The target is the clostridial preprotein translocase subunit SecB: MPNIELKAYQASEISFVNKLESGTRIELANKYSYNVGYSASNTCKGEFSIEVADKTNASKFSVKVVISGIFSFSSDMEKERIHVESFKMLFPYARALVTTITANAGIPPIIIPTIDIESQSIYKFEKPKE

The starting design is a 77-residue minibinder: QISLSDLKPNESEKPRLIREEYKKEGGIEIIYKELEVEKKDDNGKIFEIIIRIYYYNDGDNEYFSISIEFTSILIIN

Computed backbone of the complex, before any changes:
């Protein structure tokens, strides 16, 4: 049976700035990214980065979280499955951090939306012939 | 607020391919796709979600990434 396991976890960046006055309405630029780098011995590093900032002036409002995990996986696990499963394992940590930071900062909490990367056409792509 | 689970293909909306690149040269493989998805929030306002997918493999290093960008609204209490 294909298997993947989270072996290690860390947050490499947690930052928050709010210099906005009460009653201010802003547009937020949201950028979420997930990266998987593969290494020898059936291991990979997944890195989840979340950045939310005032679209016109990030110095007045921003939150950024970068977390990473080291995963081991069985040799029969396909790379697309590793990407999807490792994402699913790290997402709750990223969501919890952003929610906790913003809720404790006295603003409406920013809750990272659920992402279903498995069922999207963005993973339904055909590699060109070699 | 928006849910990225709404990125699922539903009855009326499919991702639009903005850009696609494939290169396989000298043992290096690169795939890049940029997609746009139009969604409606709870008030019926249309907004765009930009999705970028990147794959790289040179035999020694292999990377896979996805990024998602969109605009939302915040009101400070």

In the starting model, the binder's long fifth strand (Glu62 to Ile76) pairs through backbone hydrogen bonds with the target strand running from Gly23 to Tyr38. Binder side chains also reach a target helix bearing Lys79 and His83, and the target's C-terminal stretch from Pro113 to Pro128. All structures and changes in binding described here are computed, and none is confirmed by measurement.

Each candidate is compared with the parent sequence, the best design so far, and its edits are carried forward only if it comes out ahead.

## Candidate 1

The edits are Leu7Met, Lys24Arg and Ile75Ala. Binder Leu7 has no stable contact, Lys24 grazes target Glu130, and Ile75 rests on target Arg25. The modelled interface is essentially unchanged in quality. Ala75 gives up most of that packing and Arg24 sits near the like-charged target Lys127, which suggests that a bulky side chain at position 75 is dispensable.

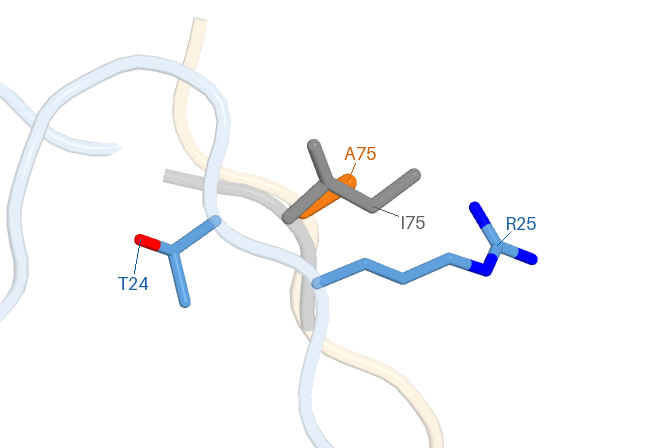
Ile75Ala near target Thr24 and Arg25, with the old side chain gray, the new one orange and target residues blue. Each close-up shows one of several predicted models, with close polar atoms joined by dashes; the description keeps to bonds found in a majority of the models.

## Candidate 2

Ser65Arg, Phe70Lys and Ile73Leu all lie on the pairing strand. Binder Ser65 contacts target Asn35, Phe70 sits against target Asn30, Tyr32 and Pro113, and Ile73 meets target Arg25 and Glu27. The combination is computed to be strongly unfavorable. No reliable binding geometry emerges, so new contacts cannot be assigned. A charge in the largely nonpolar site of Phe70 is a plausible cause, although that edit is not isolated.

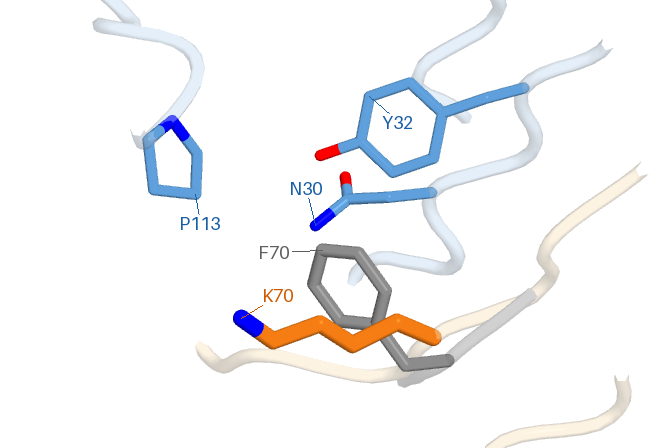
Phe70Lys with target Asn30, Tyr32 and Pro113.

## Candidate 3

This candidate combines Tyr63Phe, Phe64Tyr and Ser67Lys. Binder Tyr63 brushes target Val36 and Gly37, Phe64 contacts target His83, Tyr123 and Phe125, and Ser67 meets target Ser33. It comes out level in the prediction. Tyr64 now lies against target Val36, His83 and Ile122, apparently an even exchange, while the other two positions keep their partners.

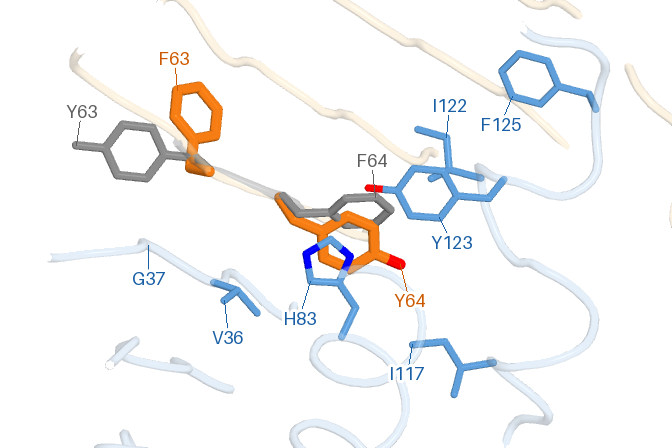
Phe64Tyr and Tyr63Phe with target Val36, Gly37, His83, Ile122, Tyr123 and Phe125.

## Candidate 4

Pro15Ile and Asn77Gln, both in loops, accompany Tyr63Phe. Binder Pro15 and Tyr63 have little or no contact, while Asn77 touches target Pro108 and makes a backbone hydrogen bond to target Ser22. The set is computed to be neutral. Gln77 keeps the bond but leaves Pro108, a contact that seems to matter little.

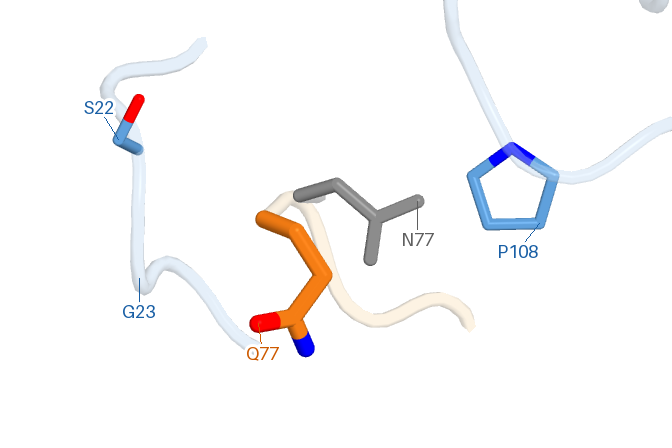
Asn77Gln with target Ser22, Gly23 and Pro108.

## Candidate 5

The edits are Leu7Gln, Lys33Phe and Ser72Ile. Binder Leu7 has no lasting partner, Lys33 lies on target Phe125, and Ser72 hydrogen-bonds to target Asn30. The modelled interface deteriorates sharply. Ile72 packs against target Leu28 but lacks a hydroxyl for Asn30, and Phe33 hardly reaches Phe125. The binder also shifts, losing the bond from its Thr71 to target Lys55. Removing either polar side chain may contribute.

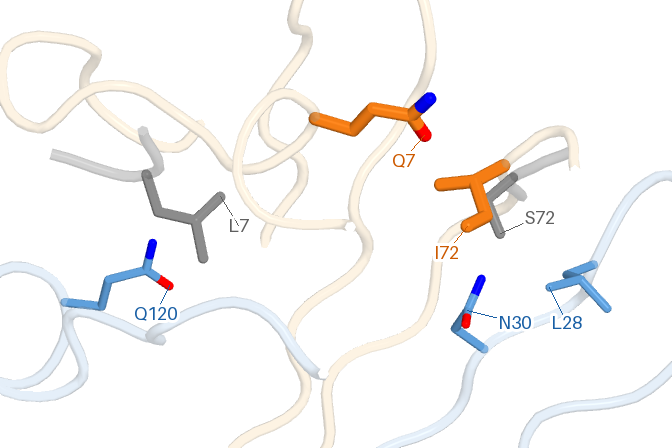
Ser72Ile and Leu7Gln with target Leu28, Asn30 and Gln120.

## Candidate 6

Ser72Met, Leu74Tyr and Ile76Leu alter the far end of the pairing strand. Binder Ser72 bonds to target Asn30, Leu74 sits among target Ile26, Leu28, Phe61 and Pro108, and Ile76 touches target Leu20 and Ser22. The prediction puts this candidate about even with the parent sequence. The Asn30 bond disappears, but Tyr74 adds packing against target Ile110 and a hydrogen bond to the Pro108 backbone, and Leu76 reaches target Asn18 and Ile107. These gains may offset the loss.

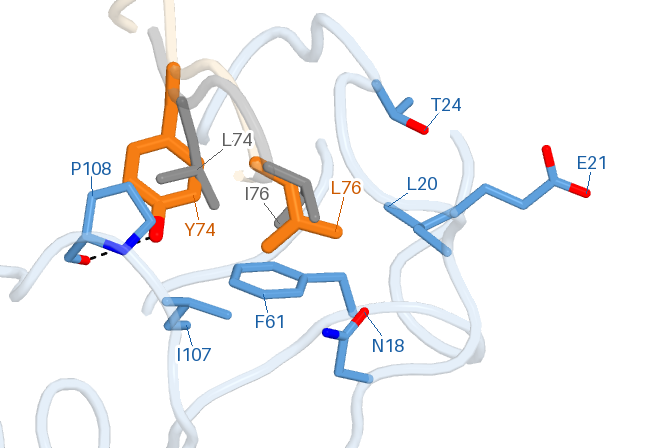
Leu74Tyr and Ile76Leu with target Asn18, Leu20, Phe61, Ile107 and Pro108.

## Candidate 7

The single edit Ser65Asn changes a residue that rests against target Asn35. It is computed to be favorable and enters the parent sequence. Asn65 retains that contact and adds hydrogen bonds to target Ser33 and the backbone of target Tyr34. The longer amide side chain probably reaches polar groups on the target strand that serine cannot.

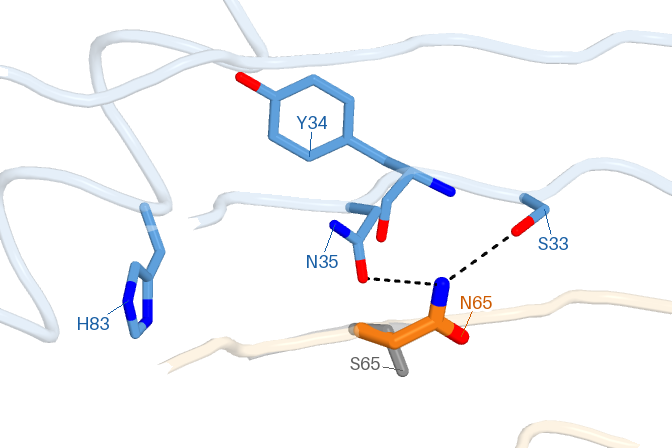
Ser65Asn with target Ser33, Tyr34, Asn35 and His83.

## Candidate 8

Leu4Arg, Glu62Arg and Ile68Val are made together. Binder Leu4 and Ile68 both contact target Tyr32 and Ile115, and Glu62 forms a salt bridge with target Lys79. The candidate comes out behind in the prediction. Arg62 faces Lys79 with a like charge and no longer pairs with the backbone of target Tyr38. Arg4 disengages and binder Asn65 loses both new bonds, while Val68 keeps its partners. The charge reversal is a likely contributor.

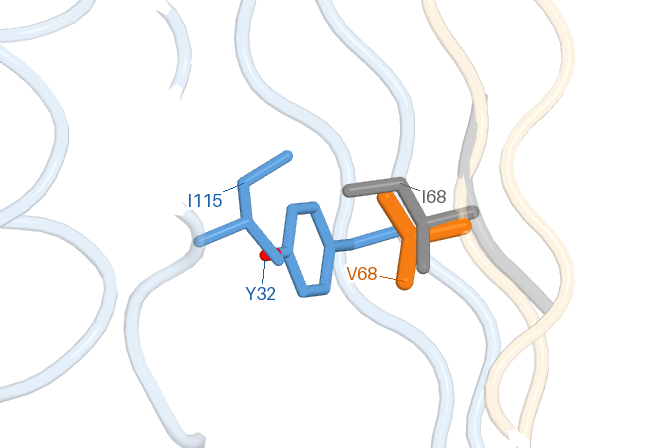
Ile68Val with target Tyr32 and Ile115.

## Candidate 9

The edits are Ile66Thr, Ile73Asn and Ile76Val. Binder Ile66 touches target Tyr123, Ile73 lies on target Arg25 and Glu27, and Ile76 meets target Leu20 and Ile107. The modelled interface neither improves nor deteriorates appreciably. Thr66 hydrogen-bonds to target His83 and Tyr123, perhaps compensating for the reduced packing of Asn73 and Val76.

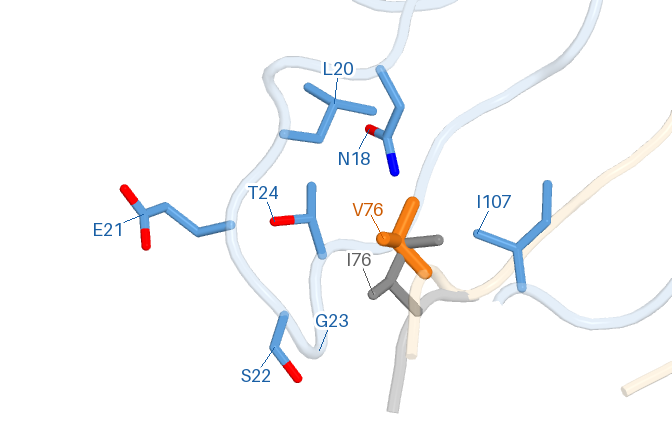
Ile76Val with target Leu20, Gly23, Thr24 and Ile107.

## Candidate 10

This candidate carries Leu4Tyr, Phe64Ile and Ile66Leu. Binder Leu4 contacts target Tyr32, Pro113 and Ile115, Phe64 lies against target His83, Tyr123 and Phe125, and Ile66 shares Tyr123. The modelled interface improves, and all three edits are kept.

Ile64 now contacts target Tyr38, Lys79, Glu80 and His83, and Leu66 reaches target His83, Phe87 and Ile117, whereas Tyr4 only skims target Ile111. A closer fit of the two aliphatic side chains to the target helix is the likely explanation, though their separate effects are unknown.

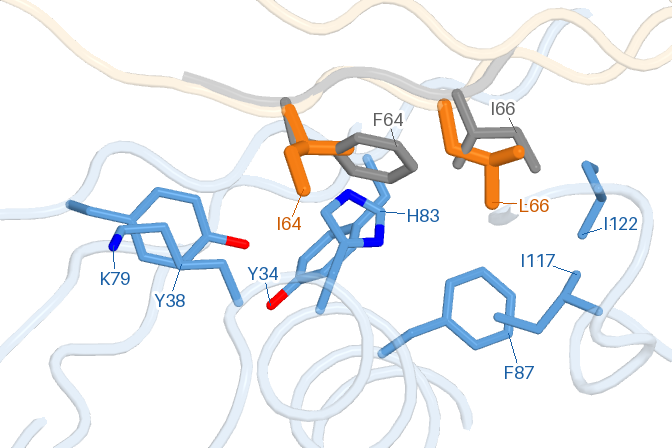
Phe64Ile and Ile66Leu with target Tyr38, Lys79, His83, Phe87 and Ile117.

## Candidate 11

Ile51Ser and Leu74Ala accompany the reversion Leu66Ile. Binder Ile51 touches target Ile122, Leu66 meets target His83, Phe87 and Ile117, and Leu74 sits among target Ile26, Leu28 and Phe61. Together the edits are computed to be unfavorable. Ser51 makes only marginal contact, Ile66 trades Phe87 and Ile117 for target Tyr123, and Ala74 packs against Leu28 alone. Thinner hydrophobic packing at any of these sites could be responsible.

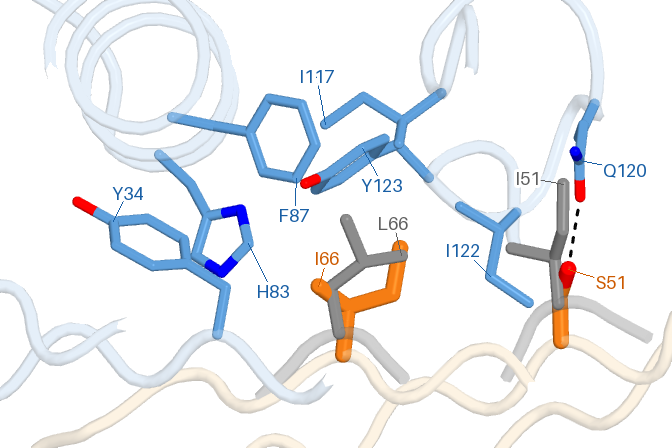
Leu66Ile and Ile51Ser with target His83, Phe87, Ile117, Ile122 and Tyr123.

## Candidate 12

The edits are Lys33Leu, Leu74Asp and Ile76Trp. In the parent sequence, Lys33 hydrogen-bonds to the backbone of target Ser121 and Lys124, Leu74 contacts target Ile26, Leu28 and Phe61, and Ile76 meets target Leu20 and Ile107. The candidate comes out far behind in the prediction. The binder is displaced, Leu33 loses touch with the target, and Asp74 retains only backbone pairing, although Trp76 gains partners. A carboxylate in a hydrophobic patch and the loss of the lysine's bonds are both plausible causes.

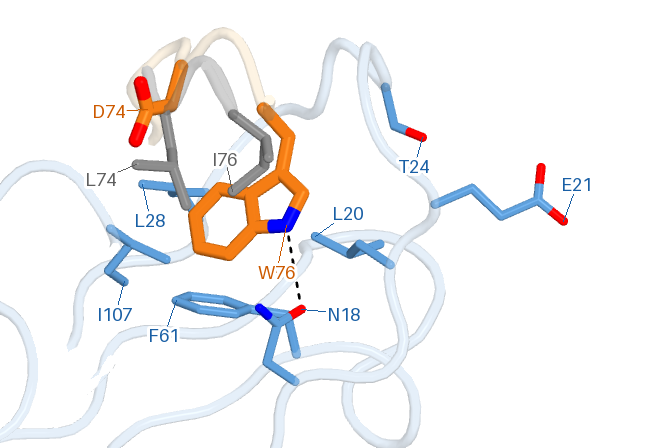
Ile76Trp and Leu74Asp with target Asn18, Leu20, Leu28, Phe61 and Ile107.

## Candidate 13

Asp6Glu, Tyr22Arg and Ile64Tyr affect separate strands. Binder Asp6 forms a salt bridge with target Arg95 and a hydrogen bond with target Thr114, Tyr22 rests on target Lys127 and Pro128, and Ile64 lies against the target helix. The modelled interface deteriorates. Glu6 and Arg22 lose those contacts, and Tyr64 keeps target His83 but no longer packs against target Tyr38, Lys79 or Glu80. Each loss may play a part.

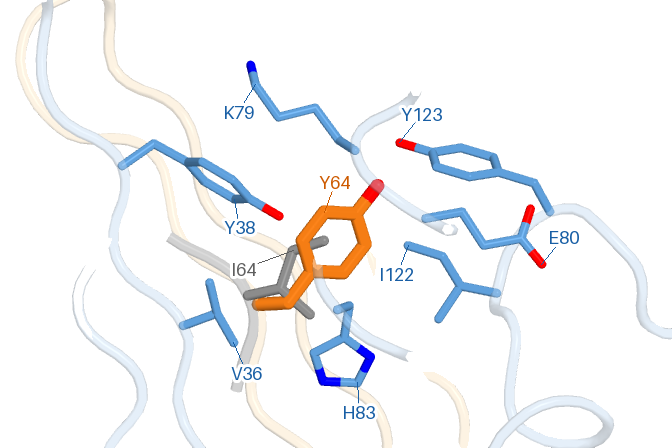
Ile64Tyr with target Tyr38, Lys79, Glu80, His83 and Ile122.

## Candidate 14

Pro15Leu alone replaces a loop residue that only grazes target Ser121. The edit is computed to be strongly unfavorable. Leu15 has no stable partner, yet binder Glu20 loses its bond to target Glu126 and binder Tyr22 leaves target Lys127, while other contacts form. Local contacts do not explain the result, and a strict need for proline is doubtful because isoleucine is tolerated here in candidate 4.

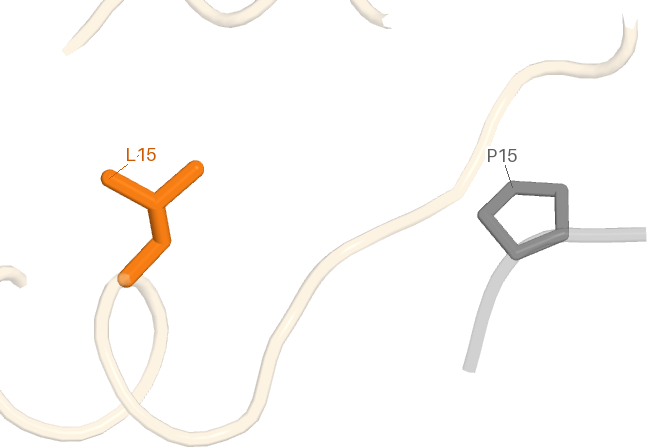
Pro15Leu, with the old binder laid onto the new pose and no target residue close enough to draw.

## Candidate 15

Ser72Phe changes only the serine that hydrogen-bonds to target Asn30. In the prediction, it comes out behind. Phe72 still pairs with the backbone of target Leu28, but the Asn30 bond is gone, as is the bond from binder Thr71 to target Lys55. Isoleucine and methionine at position 72 coincide with the same losses, so a small polar residue appears preferable, with neighboring edits possibly masking the cost in candidate 6.

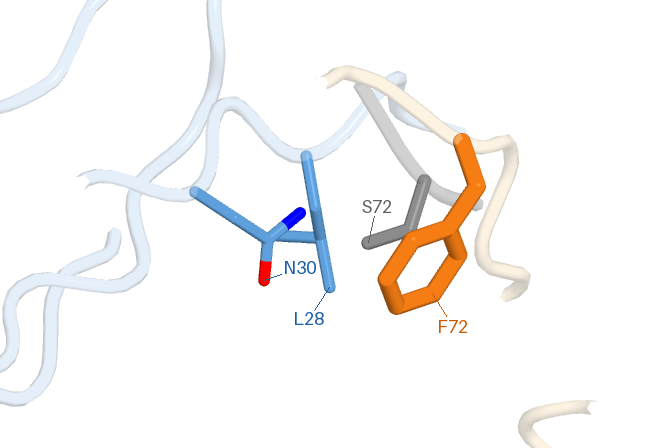
Ser72Phe with target Leu28 and Asn30.

## Candidate 16

Ile31Tyr alters a third-strand residue lying on target Phe125. The computed effect is negligible. Tyr31 keeps that contact and hydrogen-bonds to the backbone of target Lys124. Binder Lys33 leaves Phe125, however, and binder Glu20 loses its bond to target Glu126, which may cancel the gain.

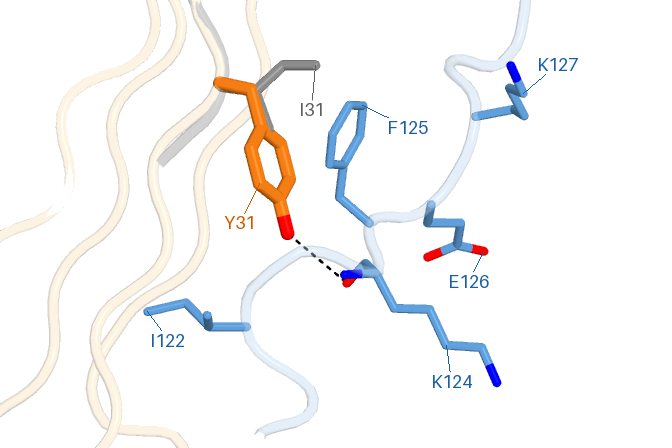
Ile31Tyr with target Lys124, Phe125 and Glu126.

## Candidate 17

The edits are Ser5Ile, Glu20Phe and Ile75Asp. Binder Ser5 has no lasting contact, Glu20 bonds to the backbone of target Glu126 while close to its negative charge, and Ile75 rests on target Arg25. The candidate comes out ahead in the prediction and becomes the parent sequence.

Ile5 packs against target Pro113 and Ile115 and pairs with the backbone of target Thr114 and Asp116. Phe20 lies along target Glu126, Lys127 and Pro128, taking over the last two from binder Tyr22, and Asp75 forms a salt bridge with Arg25. Added strand pairing, relief of repulsion and the new charge pair could all contribute.

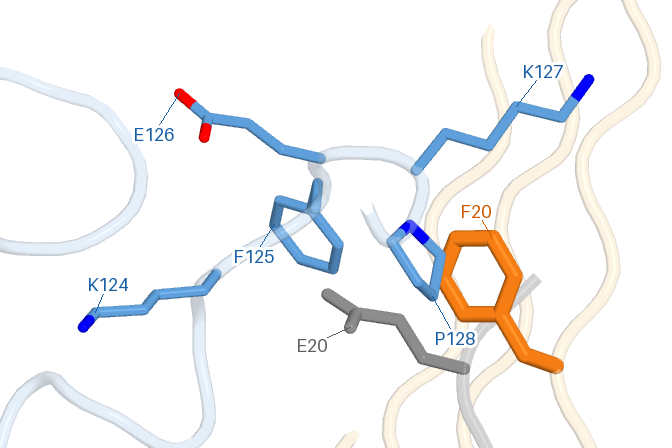
Glu20Phe with target Lys124 through Pro128.

## Candidate 18

Asp6Arg, Tyr55Val and Leu66Met are combined. Binder Asp6 touches target Asp116, Tyr55 lies on target Phe125, and Leu66 meets target His83 and Phe87. The modelled interface deteriorates greatly. Val55 keeps its partner, but Arg6 scarcely reaches Asp116, Met66 leaves the helix for target Tyr123, and binder Phe20 loses target Glu126 and Lys127. The loss of Phe87 packing echoes candidate 11 and may be part of the cause.

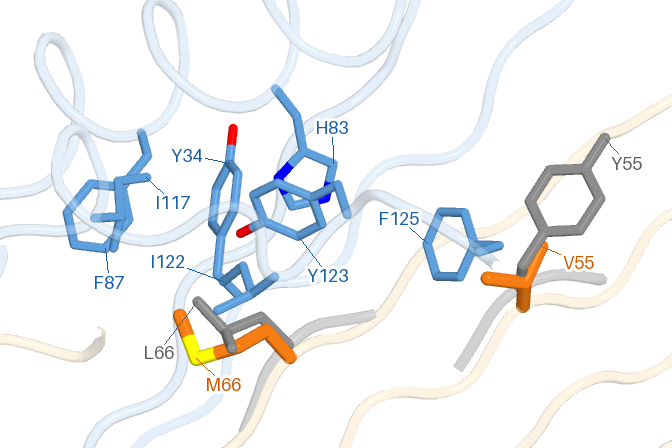
Leu66Met and Tyr55Val with target His83, Phe87, Tyr123 and Phe125.

## Final design

The best design is candidate 17: QISYIDLKPNESEKPRLIRFEYKKEGGIEIIYKELEVEKKDDNGKIFEIIIRIYYYNDGDNEYINLSIEFTSILDIN

It carries Leu4Tyr, Ser5Ile, Glu20Phe, Phe64Ile, Ser65Asn, Ile66Leu and Ile75Asp. It comes out far ahead of the starting design in the prediction, and its interface is modelled with confidence.

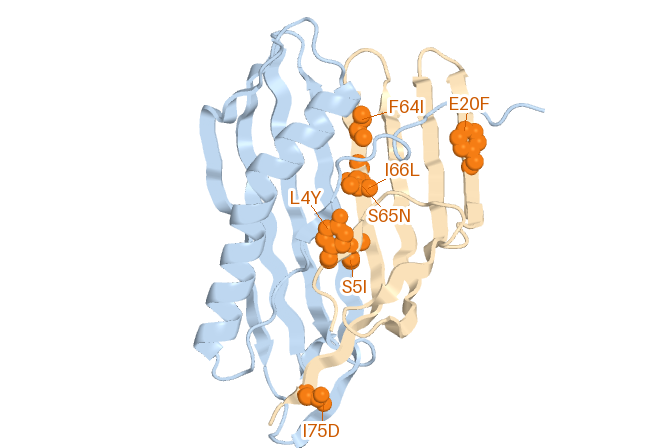
The final complex, with the target pale blue, the binder pale orange and side chains that differ from the start as orange spheres.

## What the predictions favor

The predictions favor a binder that pairs with two target strands, using residues 62 to 76 along target Gly23 to Tyr38 and residues 3 to 7 along target Thr114 to Asp116. Nonpolar side chains support this pairing: Ile64 and Leu66 against the target helix, Phe70 and Ile5 around target Pro113, a large residue at 74 beside target Phe61, and Phe20 on the target's tail. The favored polar matches are Asn65 with target Ser33 and Asn35, Ser72 with target Asn30, Lys33 with the tail's backbone, and acidic residues at 62 and 75 opposite target Lys79 and Arg25. Of these preferences, only Asn65 and Ser72 are isolated by single edits.

Binder positions 31, 63, 67, 73 and 76 appear to tolerate some variation. The predictions argue against leucine at 15 and bulky nonpolar residues at 72. On the weaker evidence of combined edits, they also disfavor positive charge at 62 or 70, a small or acidic residue at 74, a hydrophobic replacement for Lys33, and side chains at 64 or 66 that turn away from the target helix.